Interviewer: A lone phenylalanine, the only aromatic residue at this site, sits on a helix of a bacterial PIN domain-containing protein. Our binder is a nanobody, and both chains are numbered sequentially.

The target is: MSCFLDTHITIWLYEKRLDLLSEKAKQYIEKNDLFISPVVKLEIEYLFEIKKIKDNSETICNFLEKTIDLKIEKSSFPEIIKISLNEKWTRDPFDRIIVAHSKLKDYTLISKDKKINKNYFRTLY

The starting nanobody is: QVQLVESGGGLVQAEGSLRLSCLVSGDLYRIGNMGWYRQAPGKQREFVARIRSGGGIEYADSVRGRFTISKDNSKKTLYLQMGSLQPEDTAVYYCRLEGLDDYWGQGTQVTVSS

Modelled complex:
């Protein structure tokens, strides 16, 4: 089976902050193929540019691909956007697209974000 | 904490076979590349075989065709099936997990006699 990671989960895996993940989330990550939406890579680069994190998106994504086989999911962007127009519970376009992409694939999304958990029932943390 | 415990080593005659096991305990054991390395007396530790996290398998040229790496996720165990063993295969064999962190087992001795 497959799952998506949100931006924070992806960064925490890179930083080895497994203490921030529940036991259930760790078990789910262990059992499933791991994906991120391309917009997660964009959000990582944005966080790097504003100096919230120390490494850029290429460094983080390449490391996680090599070590844990993290993949960028390649569904049609227009289809993802079409679904994202319905995610009106947030003004954060990254969250709208991440949840829409997860809904398109019917994948579990691993996220600690409370708004995401409230608005996508396949969210796990 | 991930812990790796090797077993299955021993003394075997040339052309014989052995199966090594590496029992993995701890969180996230399936995240990472799992492999076998070996160190003969007086030599540097060398790569033997690896299963990448995505399932790809690699072998050192010296063992290709004679050794088979596999894993059983339900038993949390990595295996190395060693066939057509020769005296130059004599070494301590180590299990390694290359994931978010790097973990090594304690090693198991394999001795191949003529």

How do they meet?

Designer: All structures and binding effects here are computed, not measured. CDR1 lies against the target's Leu18, Lys26, Ile29 and Glu30, CDR2 meets its Ile68, and CDR3 reaches its Leu13 and Lys16. Each mutant is compared with the parent, the best design so far.

Interviewer: What does I31K/D101N do?

Designer: It brings a large predicted gain and becomes the parent. In CDR1, Ile31 packed against the target's Ile29 and Ile68. Lys31 lies along the target's Glu30, Leu34 and Ile68 and hydrogen-bonds to its Asn32 backbone, a suitable job for a long, greasy chain with a polar tip. In CDR3, Asn101 still touches the target's Lys16 but gives up the salt bridge. The mutations arrive together, so neither can claim the credit.

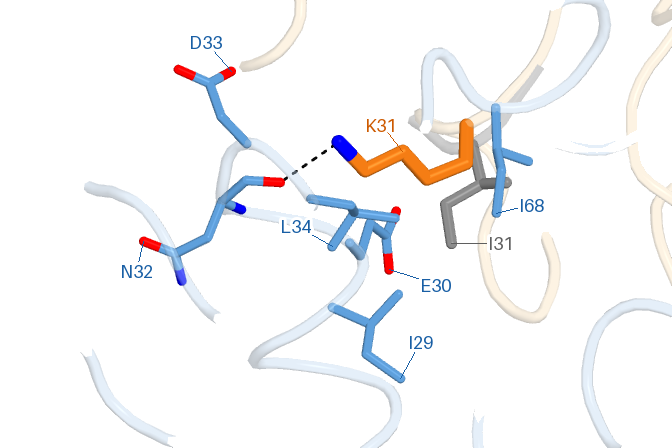
I31K near the target's Glu30, Asn32, Leu34 and Ile68, with the old side chain gray, the new one orange and target residues blue. The close-ups each come from a single predicted structure, whose polar contacts are dashed; the text goes by what most predictions agree on, which may be fewer bonds.

Interviewer: And Y29L/L100I?

Designer: This is predicted to be beneficial, and both mutations are carried forward. Tyr29 met only the target's Glu30, whereas Leu29 nestles among its Leu18, Lys26, Ile29 and Glu30. Ile100 keeps leucine's contacts with the target's Leu13 and Ile68 and adds Leu18 and that lone aromatic, Phe63. Both side chains seem to fit the hydrophobic surface more fully.

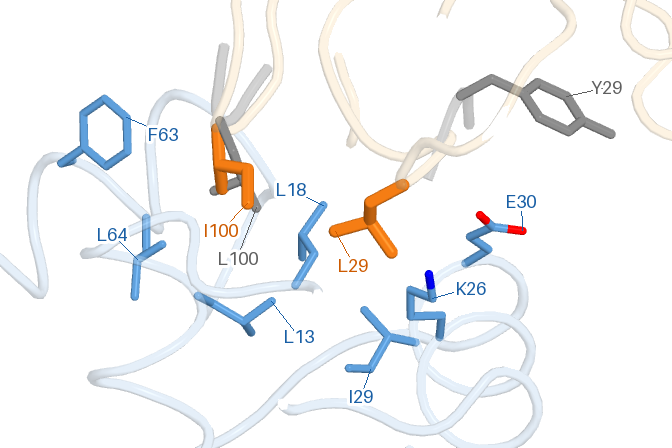
Y29L/L100I with the target's Leu13, Leu18, Lys26, Ile29 and Phe63.

Interviewer: What about G32L/N33W, in CDR1?

Designer: A large predicted loss, with no reliable bound arrangement. In the parent, Gly32 grazes the target's Thr67 and Asn33 hydrogen-bonds to its Lys66 backbone. Added bulk may crowd this close approach.

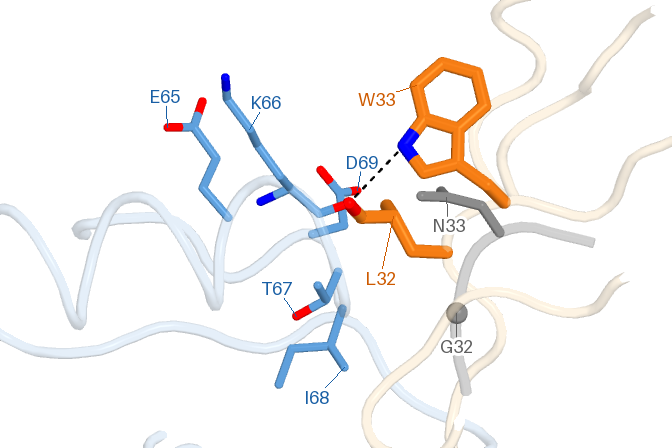
G32L/N33W beside the target's Lys66, Thr67 and Ile68.

Interviewer: How does L28A/K31S fare?

Designer: It is predicted to be strongly deleterious, and the binder's placement becomes uncertain. Leu28 only brushes the target's Glu30, but Lys31 bonds to the target's Ile29 and Asn32 backbone. Serine is probably too short to do that.

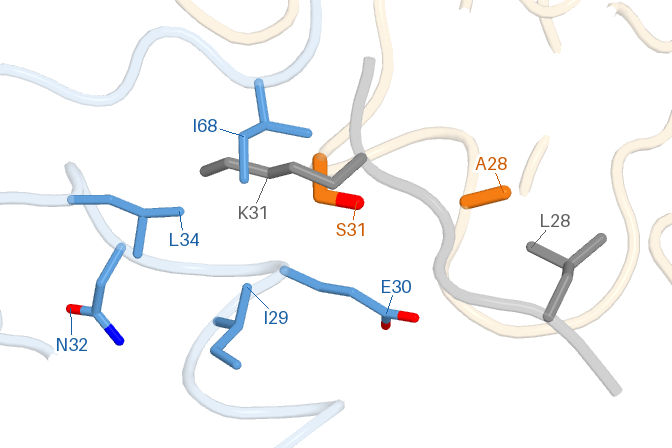
L28A/K31S laid onto the parent's pose, near the target's Ile29, Glu30 and Asn32.

Interviewer: And L29F/K31L?

Designer: The predicted loss is large. Phe29 trades leucine's packing for a backbone hydrogen bond to the target's Glu30. Leu31 touches the target's Ile29 and Ile68 but has no polar tip for bonding. The binder's Ile100 also slips off the target's Leu18 and Phe63, suggesting a wider shift.

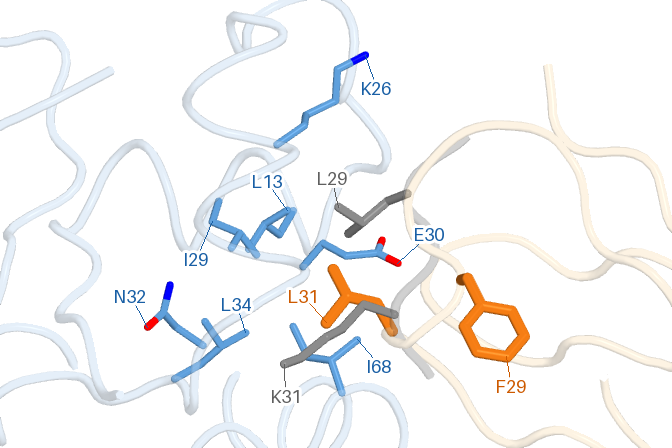
L29F/K31L with the target's Ile29, Glu30, Asn32 and Ile68.

Interviewer: What happens with L28N/G54L?

Designer: It is predicted to be highly deleterious, with no trustworthy pose. Leu28 and CDR2's Gly54 only skim the target's Glu30 and Asp69, respectively, so contacts explain little. The shape of the loops may be at stake.

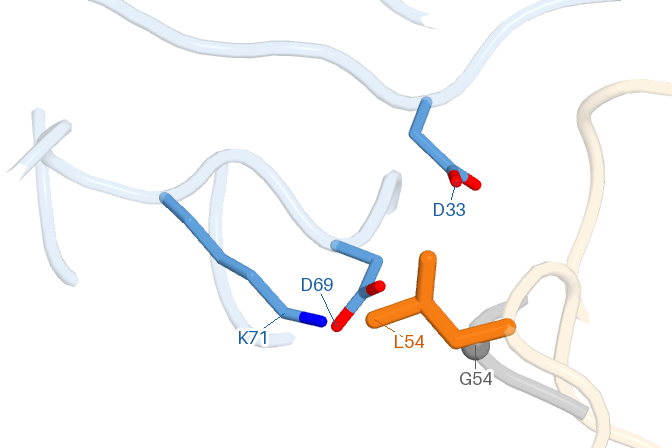
G54L laid onto the parent's pose, near the target's Asp33, Asp69 and Lys71.

Interviewer: And R30F/G54S?

Designer: That gives a predicted gain and a new parent. Phe30 packs against the target's Glu30 and keeps the backbone hydrogen bond, as arginine did, while Ser54 hardly touches the target's Asp69. The differences lie nearby: Lys31 adds a bond to the target's Glu30 backbone, and Ser53 exchanges its bond to the target's Ile68 backbone for bonds to those of Thr67 and Asp69. The loops may settle better, through either mutation or both.

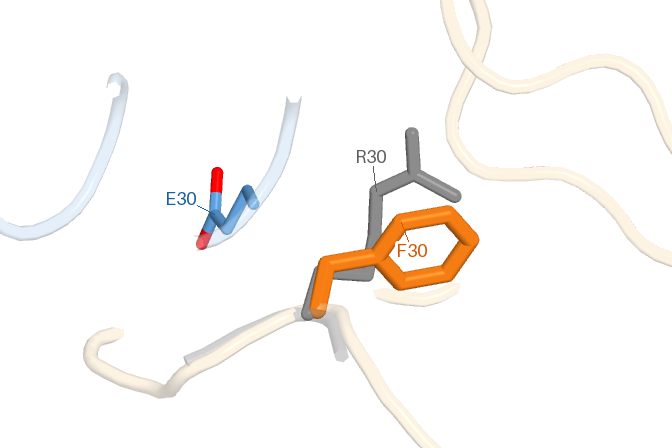
R30F beside the target's Glu30.

Interviewer: What does K31L/S53V do?

Designer: It produces a large predicted loss. Leu31 retains only the target's Ile68, and Val53 rests against the target's Ile68 and Asp69. Both positions lose their hydrogen bonds to the target's backbone, and hydrophobic contact apparently cannot compensate.

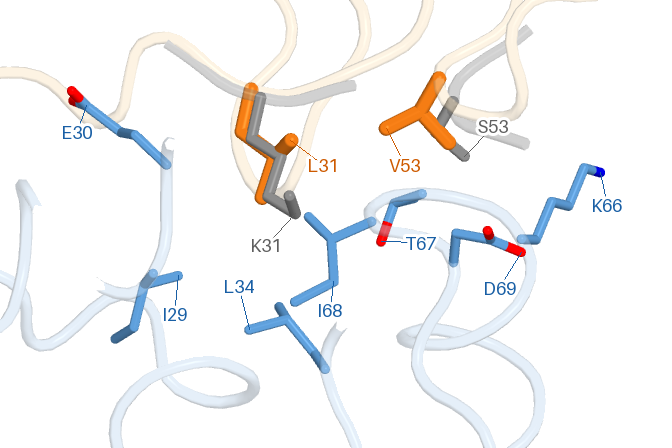
K31L/S53V with the target's Ile29, Glu30, Thr67, Ile68 and Asp69.

Interviewer: And L28F/L29F?

Designer: The pair is predicted to be deleterious. Phe28 remains peripheral, and here Phe29 keeps all of leucine's partners. The binder's Asp27 loses its salt bridge to the target's Lys26, but Arg52 gains one to the target's Asp69, so the contacts give no clear explanation.

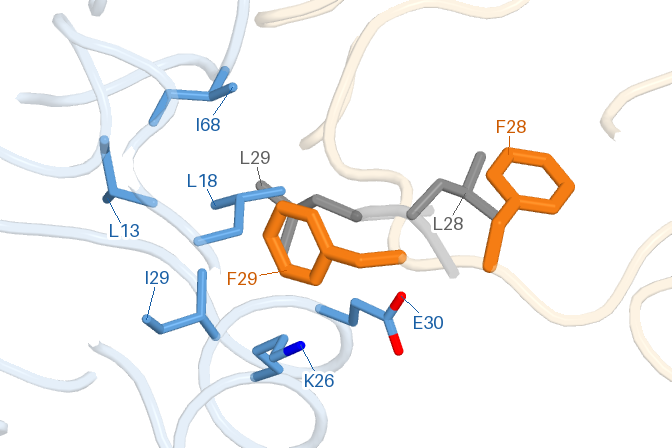
L28F/L29F with the target's Leu18, Lys26, Ile29 and Glu30.

Interviewer: How about S53N/I100W?

Designer: A large loss is predicted. Asn53 bonds to the target's Ile68 backbone in place of serine's two bonds. Trp100 makes plenty of contacts, including the target's Lys16, Leu18, Phe63 and Ile68, but the binder's Leu29 comes away from the target's Lys26 and Ile29. The big ring may displace CDR1.

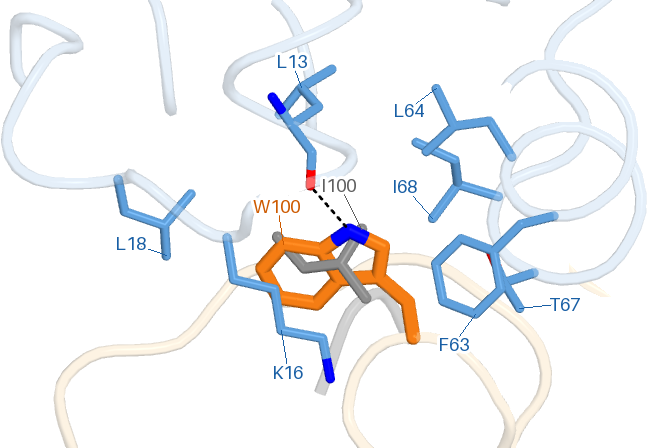
I100W among the target's Leu13, Lys16, Leu18, Phe63 and Ile68.

Interviewer: And L29I/I100V?

Designer: This mutant shows a predicted loss. Ile29 in the binder keeps leucine's partners. Val100, one carbon shorter than isoleucine, touches the target's Lys16 but lets go of its Leu18 and Phe63. That thinner packing is a plausible cause.

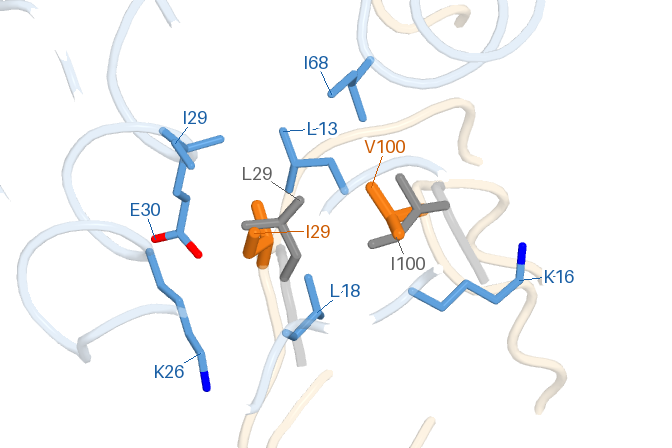
L29I/I100V with the target's Leu13, Lys16, Leu18 and Ile29.

Interviewer: What follows from L29Y/S54L?

Designer: A large predicted loss. Tyr29 gives up leucine's packing and merely grazes the target's Glu30, so it seems a poor fit. Leu54 gains packing and a backbone hydrogen bond with the target's Asp69, but neighbouring Ser53 loses its bond to the target's Thr67.

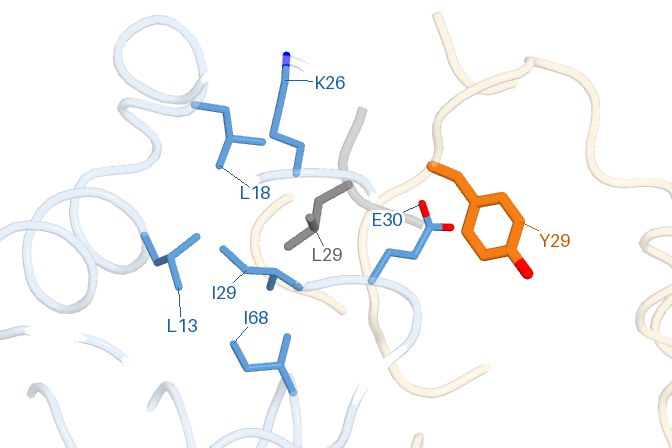
L29Y near the target's Leu18, Lys26, Ile29 and Glu30.

Interviewer: And L28G/G99L?

Designer: It is predicted to be strongly deleterious, and no dependable pose emerges. Gly99 in CDR3 lightly touches the target's Phe63 and Thr67, where leucine may not fit. Glycine at position 28 could also loosen CDR1.

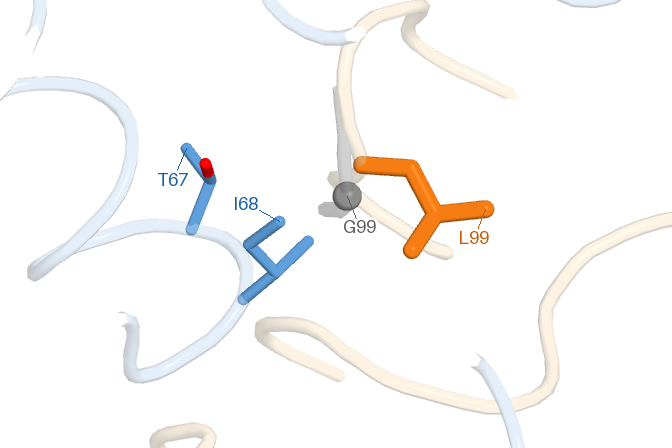
G99L beside the target's Thr67 and Ile68.

Interviewer: What about F30N/K31I?

Designer: The predicted loss is large, and the binding mode is unresolved. Phe30 packed on the target's Glu30, while Lys31 bonded to the backbone of the target's Ile29, Glu30 and Asn32. Isoleucine's side chain cannot make such bonds, though asparagine may share the blame.

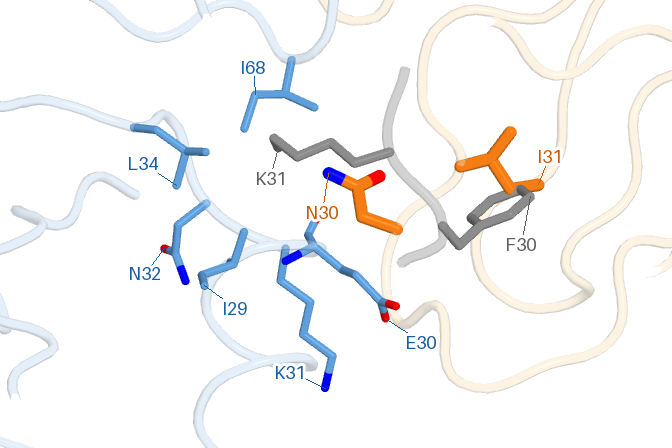
F30N/K31I laid onto the parent's pose, near the target's Ile29, Glu30 and Asn32.

Interviewer: And G32Y/G99Y?

Designer: This is predicted to be highly deleterious, without a convincing pose. Both glycines skim the target's Thr67, and there is probably too little room for two rings.

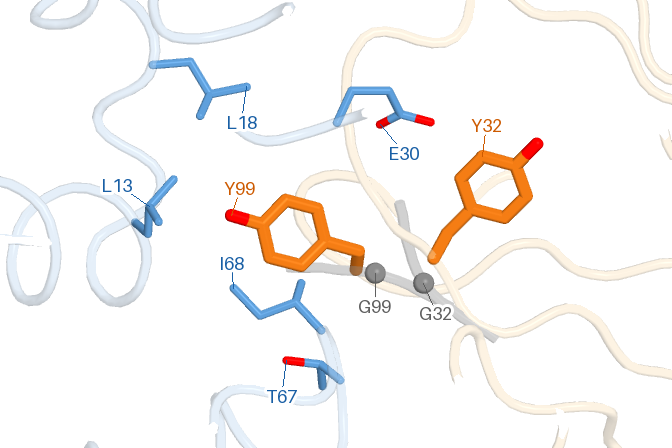
G32Y/G99Y near the target's Leu13, Leu18, Thr67 and Ile68.

Interviewer: How does N33W/I100V fare?

Designer: It gives a large predicted loss. Trp33 forfeits asparagine's bond to the target's Lys66 backbone and makes only glancing contact. Val100 holds the target's Phe63 and Ile68 but loses Leu13 and Leu18. The binder's Lys31 and Ser53 each shed a hydrogen bond too, suggesting a generally poorer fit.

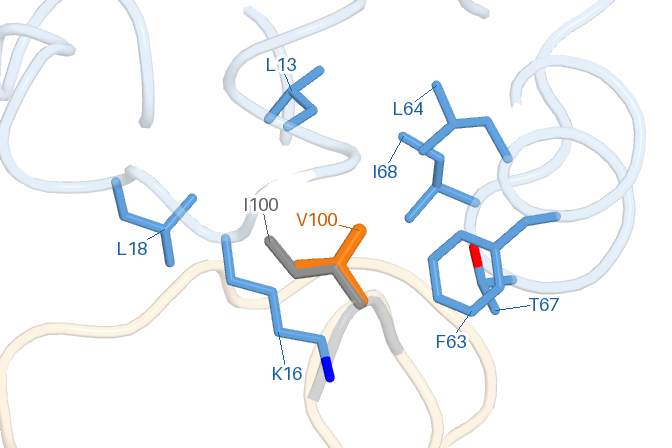
I100V among the target's Leu13, Leu18, Phe63 and Ile68.

Interviewer: Which design comes out best overall?

Designer: The one carrying Y29L/R30F/I31K/G54S/L100I/D101N, a large predicted gain over the start, with a confidently modelled interface.

Its sequence is: QVQLVESGGGLVQAEGSLRLSCLVSGDLLFKGNMGWYRQAPGKQREFVARIRSSGGIEYADSVRGRFTISKDNSKKTLYLQMGSLQPEDTAVYYCRLEGINDYWGQGTQVTVSS

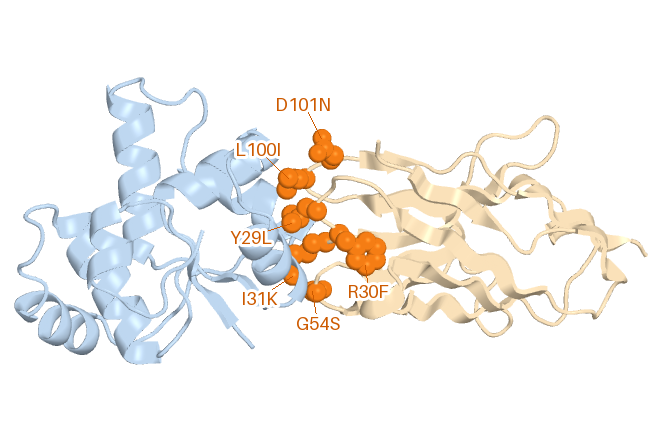
The final complex, with the target pale blue, the binder pale orange and side chains that differ from the start as orange spheres.

Interviewer: So what does this target want from a binder?

Designer: The predictions favor medium-sized aliphatic side chains on its hydrophobic surface: Leu29 against the target's Leu18, Lys26 and Ile29, and Ile100 across its Leu13, Leu18, Phe63 and Ile68. They also favor polar groups that reach its backbone: long Lys31 for the target's Ile29, Glu30 and Asn32, and compact Asn33 and Ser53 for its Lys66, Thr67 and Asp69. At the rim, Asp27 pairs with the target's Lys26, Phe30 rests on its Glu30 and Asn101 on its Lys16.

Every mutation is paired, so individual preferences remain inferences. Still, the predictions favor keeping Leu28, Gly32 and Gly99 in the binder, and avoiding rings at position 29, valine or tryptophan at 100, leucine at 54, and any side chain at 31, 33 or 53 that gives up those hydrogen bonds.